# Antibody design against a DUF1905 domain-containing protein

Target sequence: MKVFAIHGKVWKYEGPAGWYFVYVDKKISEKLREEKSAKRVAWGYIQIRAKVGKTSWDTTVFPTKEGPYLLAIKASVRKKEGIDEGDTVRVACTLL

Starting antibody Fv: VH: QVQLVQSGAEVKKPGASVKVSCKASGYTFTSYIMNWVRQAPGQGLEWMGLILTNDGQANYAQKLQGRVTMTTDTSTSTAYMELRSLRSDDTAVYYCARLGYSGTYDYWGQGTLVTVSS VL: DIQMTQSPSSLSASVGDRVTITCKASQNINKVLGWYQQKPGKAPKRLIYSASTLQSGVPSRFSGSGSGTEFTLTISNLQPEDFATYYCQQHSLLRSTFGQGTKLEIK

The site combines target strands carrying T59 and F62 with loops carrying W19, R40 to Y45, K65 and K74. Antibody residues are marked VH or VL and numbered sequentially along each chain; unmarked residues belong to the target. Every structure and outcome here is computed, and no binding has been measured. Each candidate is built on the template, the best design so far.

## 1. VH Q57E and VH Y101S

VH Q57 in CDR-H2 lies against W19 and K74, and VH Y101 in CDR-H3 against R40. What happens when they become glutamate and serine?

The candidate ranks far worse, with no reliably predicted complex. Either side chain may be needed, but the pair cannot show which.

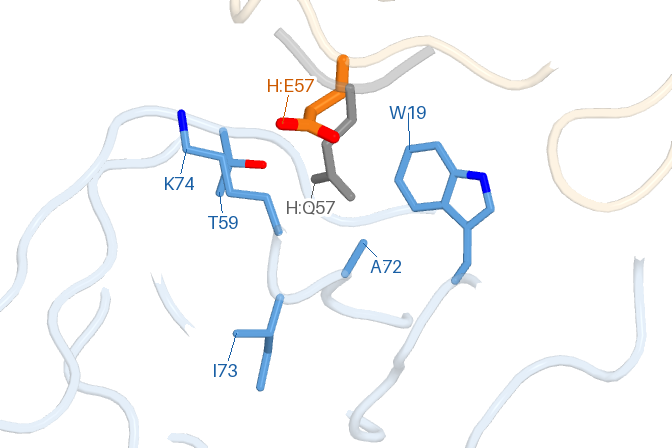
VH Q57E near W19 and K74, with the old side chain gray, the new one orange and target residues blue. The close-ups each come from a single predicted structure, whose polar contacts are dashed; some don't hold up in repeat predictions, and the text doesn't count them.

## 2. VH L50F, VL N30D and VL S92Y

VH L50 has no steady contact, VL N30 grazes W43, and VL S92 in CDR-L3 hydrogen-bonds to Y45 through its backbone. How do two aromatics and an acid fare here?

Predicted affinity rises, and all three changes enter the template. VH F50 rests on W19, while VL Y92 lies against W43 and K65 and bonds to the K65 backbone. VL D30 makes no lasting contact. Nearby, VL L93 gains a backbone bond to Y45, and VL L94 reaches Y13 and F21. Added aromatic packing is a plausible cause, though no change is isolated.

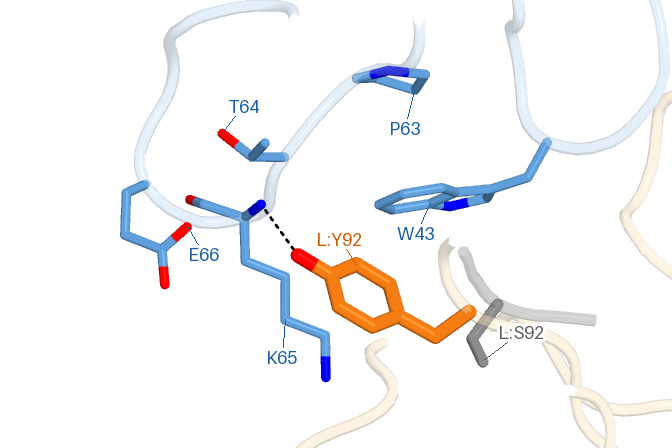
VL S92Y with W43, T64 and K65.

## 3. VH L52I, VH G103V and VL Y92L

VH L52 contacts W19 and F62, VH G103 skims A42 and W43, and VL Y92 engages W43 and K65. What do these branched aliphatic replacements do?

The design ranks worse. VH I52 keeps both partners and VH V103 meets W43, but VL L92 loses the tyrosine's contacts. That loss may contribute, as may the fit of the two β-branched residues.

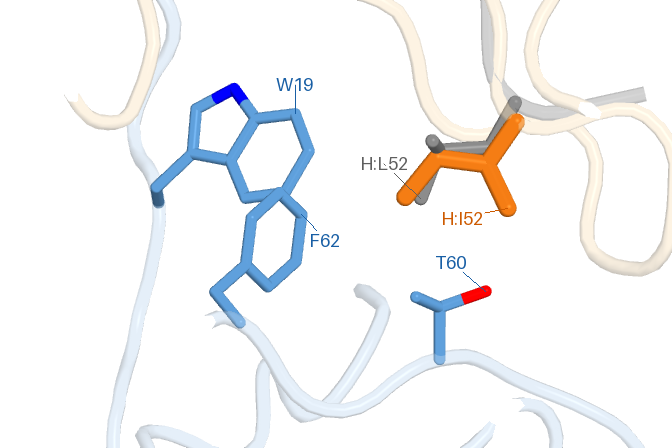
VH L52I beside W19, T60 and F62.

## 4. VH Q57Y and VL V32L

VH Q57 sits against W19 and K74, and VL V32 in CDR-L1 against W43. What comes of enlarging both?

Predicted affinity falls sharply, and the antibody cannot be placed with confidence. Crowding at either position is one possible reason.

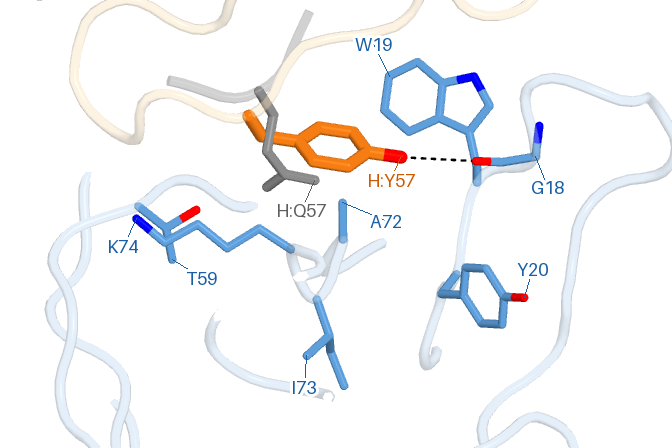
VH Q57Y among W19, T59 and K74.

## 5. VH L99V and VL H91L

VH L99 in CDR-H3 touches A42, and VL H91 in CDR-L3 hydrogen-bonds to Y45. How do valine and leucine compare?

This candidate ranks far worse and has no dependable pose. Leucine cannot supply histidine's side-chain hydrogen bond, which may matter, although shortening VH L99 could also be responsible.

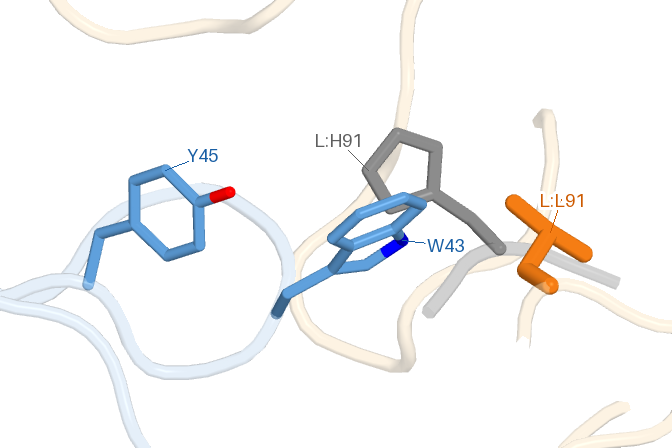
VL H91L next to W43 and Y45.

## 6. VH Y101S and VL V32N

VH Y101 leans on R40, and VL V32 on W43. What if both become small polar residues?

Predicted affinity falls steeply, leaving no trustworthy complex. Both changes remove nonpolar surface, which probably helps cover these large target side chains.

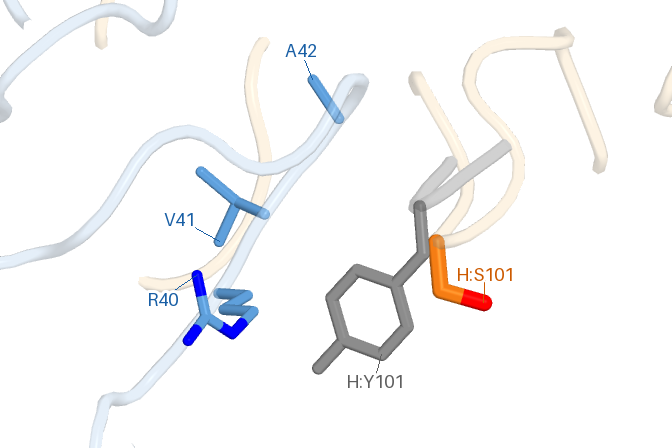
VH Y101S laid onto the template's pose, near R40, V41 and A42.

## 7. VH G103A and VL Y92I

VH G103 lightly brushes A42 and W43, while VL Y92 contacts W43 and K65. Where do alanine and isoleucine leave the ranking?

It stays about level, and the template is kept. VH A103 remains a marginal contact, and VL I92 has no steady partner. The contacts do not explain why losing the tyrosine costs so little, but it appears dispensable in this pairing.

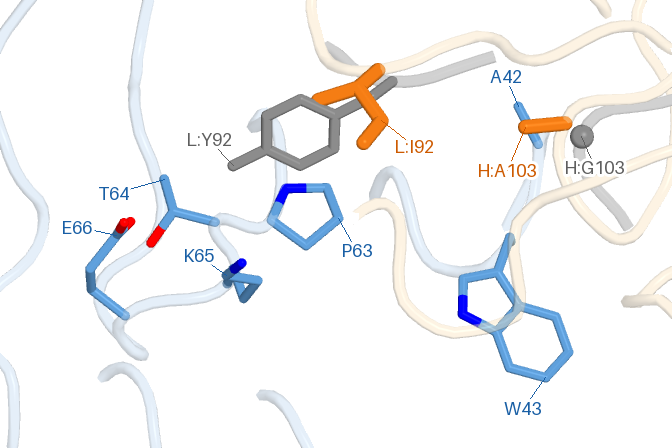
VL Y92I and VH G103A with A42, W43 and K65.

## 8. VH S31I and VH Y32M

In CDR-H1, VH S31 just reaches V41 and Q47, and VH Y32 has no stable contact. What is the effect of isoleucine and methionine?

The candidate ranks worse. VH I31 gains packing and a backbone bond with Q47, and VH M32 grazes V41. However, hydrogen bonds vanish from VH N59 to W19, VL N28 to K65 and VL H91 to Y45, suggesting that the local gain disturbs the wider fit.

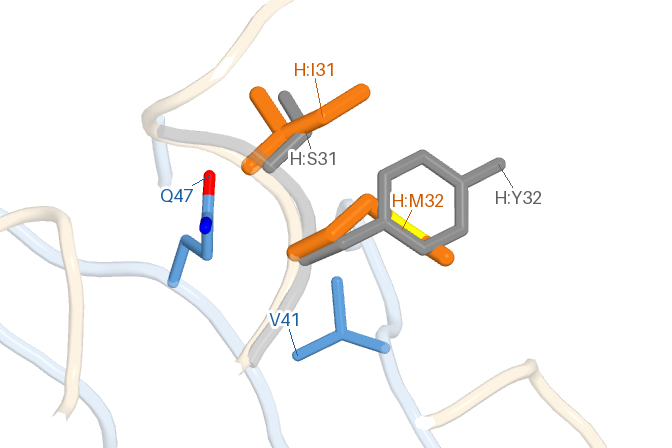
VH S31I and VH Y32M beside V41 and Q47.

## 9. VH S31L, VL I29E and VL Y92I

VH S31 skims V41 and Q47, VL I29 skims K65, and VL Y92 lies on W43 and K65. How does this trio of changes rank?

Far worse, with no convincing pose. Since VL Y92I is tolerated in candidate 7, suspicion falls on the other two. A charge replacing VL I29 might unsettle CDR-L1.

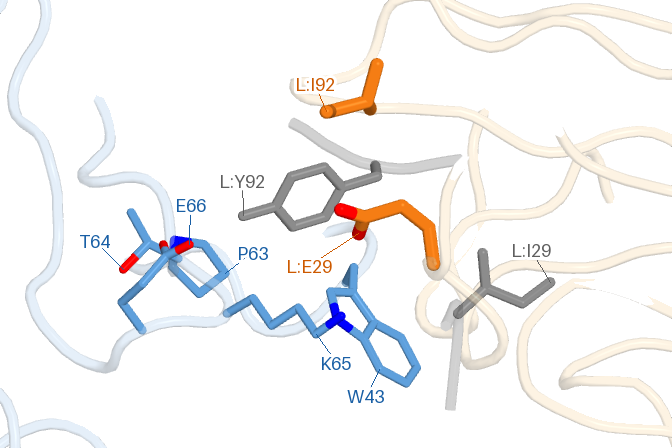
VL Y92I and VL I29E near W43, K65 and E66.

## 10. VH I33T

VH I33 in CDR-H1 rests against Y45. What does a smaller, more polar threonine do?

It ranks better and joins the template. VH T33 still meets Y45, while VH G100 gains a backbone-to-backbone bond with W43 and VL L93 gains packing there. The smaller side chain may let this target loop settle more closely.

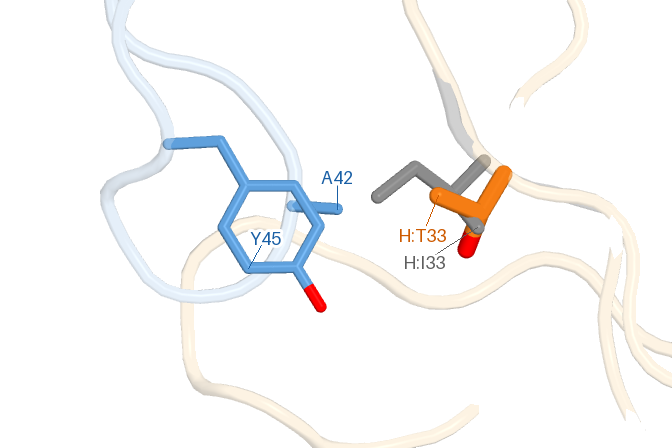
VH I33T with A42 and Y45.

## 11. VH T33A and VH G100E

VH T33 touches Y45, and VH G100 in CDR-H3 bonds to the W43 backbone. What follows from trimming one and adding an acid to the other?

Predicted affinity falls. VH A33 loses Y45 and only brushes V41, and the VH E100 backbone bonds to A42 instead. VL Q27 gains a bond to K65, but VL H91 and VL L93 lose W43. Alanine may be too short, or glutamate may shift the loop.

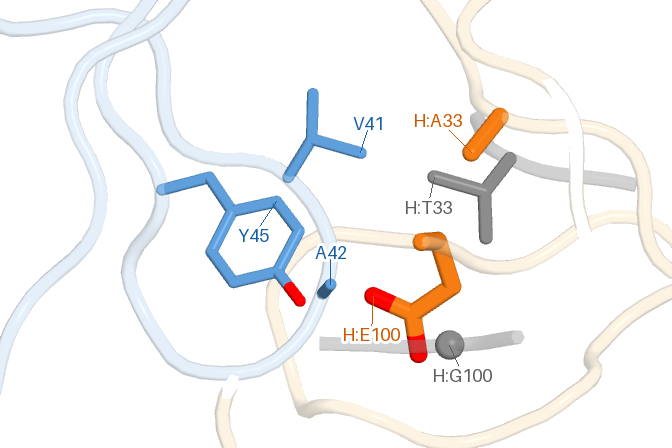
VH G100E and VH T33A near V41, A42 and Y45.

## 12. VH L52Q, VH Q57F and VH G100Y

VH L52 nestles among W19, Y45 and F62, VH Q57 meets W19 and K74, and VH G100 bonds to W43. How do an amide and two rings fare?

The design ranks far worse, and its binding arrangement is uncertain. A polar group in the aromatic cluster could be costly, as could either bulky ring.

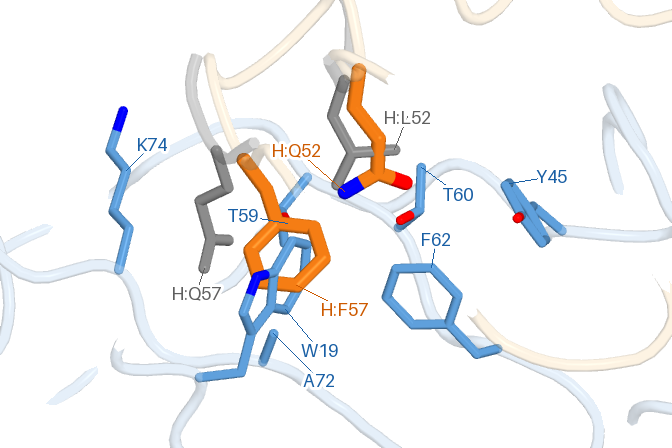
VH L52Q and VH Q57F laid onto the template's pose, with W19, Y45, F62 and K74.

## 13. VH G103L and VL L93H

VH G103 grazes W43. VL L93 contacts Y13, W43, F62 and L70, and its backbone bonds to Y45. What do leucine and histidine bring?

A large fall in predicted affinity, with no reliable pose. Polar histidine may suit the hydrophobic surroundings of VL L93 poorly, though VH L103 cannot be cleared.

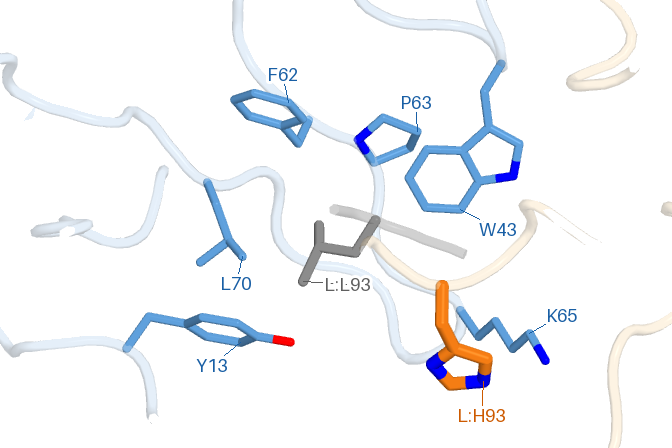
VL L93H laid onto the template's pose, among Y13, W43, F62 and L70.

## 14. VH G103M and VL R95L

VH G103 hardly reaches W43, and VL R95 in CDR-L3 has no consistent target contact. What happens when both gain hydrophobic side chains?

The candidate ranks far better, and both changes are carried forward. VH M103 lies against G44 and Y45, while VL L95 stays off the target. VH L52 and VH N54 gain contacts with T60, and VH N54 with D58, although VH T30 loses Q47, VH L99 loses A42 and VH G100 loses its bond to W43. Flexible methionine may fill space beside the target loop, and removing arginine may help indirectly; their shares are unknown.

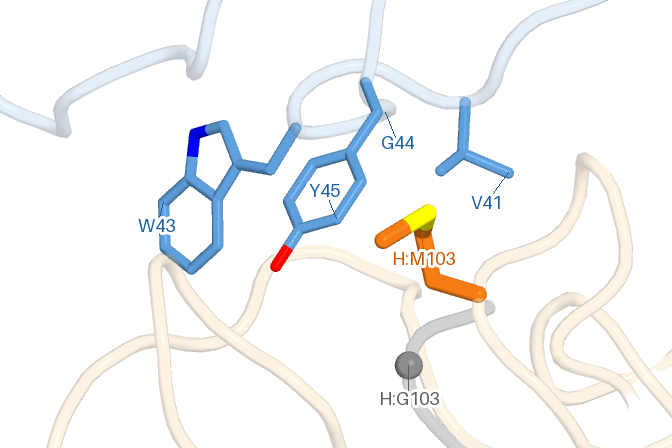
VH G103M alongside W43, G44 and Y45.

## 15. VL S50L

VL S50 in CDR-L2 makes only glancing contact with V41. How does a larger, nonpolar leucine compare?

It ranks worse. VL L50 reaches W43 and VH Y101 meets A42, but packing is lost between VH N54 and D58 and between VL H91 and Y45. The added bulk may nudge the target out of position.

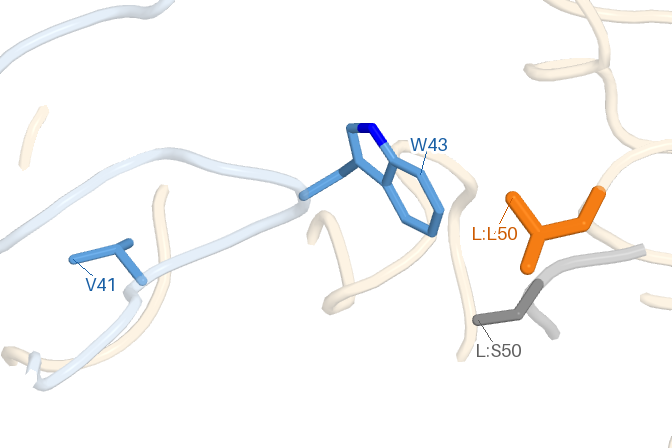
VL S50L near V41 and W43.

## 16. VH D55Y

VH D55 in CDR-H2 touches T59 and K74, bonding to T59 by its side chain and to K74 by its backbone. What does tyrosine do in its place?

Predicted affinity falls a long way. VH Y55 touches both partners but makes neither bond, and VH L52 and VH N54 lose contacts along D58 to T60. The short acid probably anchors this loop, with a charge that complements K74.

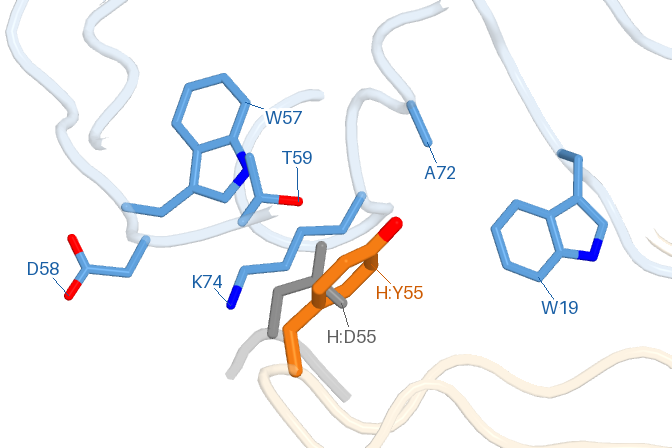
VH D55Y with D58, T59 and K74.

## 17. VH L99W and VL Q27E

VH L99 now just brushes Y45, and VL Q27 in CDR-L1 hydrogen-bonds to K65. What results from a large ring and a negative charge?

This design ranks worse, even though VH W99 presses against Y45 and VL E27 forms a salt bridge with K65. Packing is lost from VH L52 to T60, VH N54 to D58 and VL H91 to Y45, which may outweigh the gains.

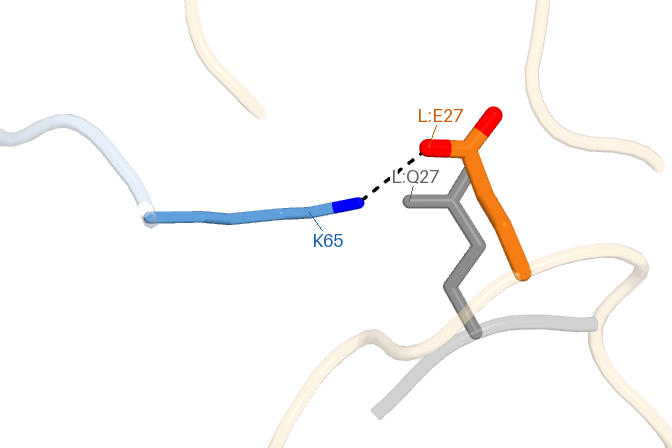
VL Q27E beside K65.

## The best design and what the target wants

Candidate 14 is the best overall and ranks far better than the start, with a confidently predicted interface. It carries VH I33T, VH L50F, VH G103M, VL N30D, VL S92Y and VL R95L.

Final sequence: VH: QVQLVQSGAEVKKPGASVKVSCKASGYTFTSYTMNWVRQAPGQGLEWMGFILTNDGQANYAQKLQGRVTMTTDTSTSTAYMELRSLRSDDTAVYYCARLGYSMTYDYWGQGTLVTVSS VL: DIQMTQSPSSLSASVGDRVTITCKASQNIDKVLGWYQQKPGKAPKRLIYSASTLQSGVPSRFSGSGSGTEFTLTISNLQPEDFATYYCQQHYLLLSTFGQGTKLEIK

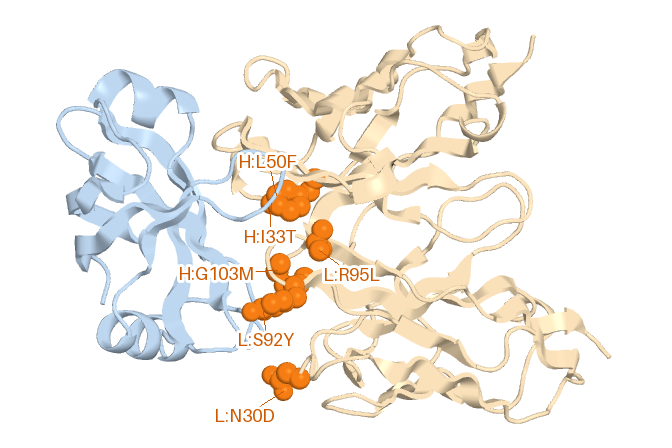
The final complex, with the target pale blue, the antibody pale orange and side chains that differ from the start as orange spheres.

The predictions favor hydrophobic cover for the target's aromatics: VH F50, VH L52 and VL L94 around W19, VL L93 on F62, and VL V32 and VL Y92 on W43, though that tyrosine can be replaceable. Beside Y45, they favor compact VH T33, hydrogen-bonding VL H91 and flexible VH M103, the last together with VL L95. Along T59, T60 and K74, they favor the short polar side chains of VH N54 and VH D55.

They disfavor tyrosine at VH 55 and leucine at VL 50. Less certainly, since the evidence comes from combined changes, they disfavor replacing VH Q57, VH G100 or VH Y101, or putting polar residues at VH 52, VL 29, VL 32 or VL 93. A new local contact often fails to raise predicted affinity when the CDR-H2 contacts or those of VL H91 weaken in exchange.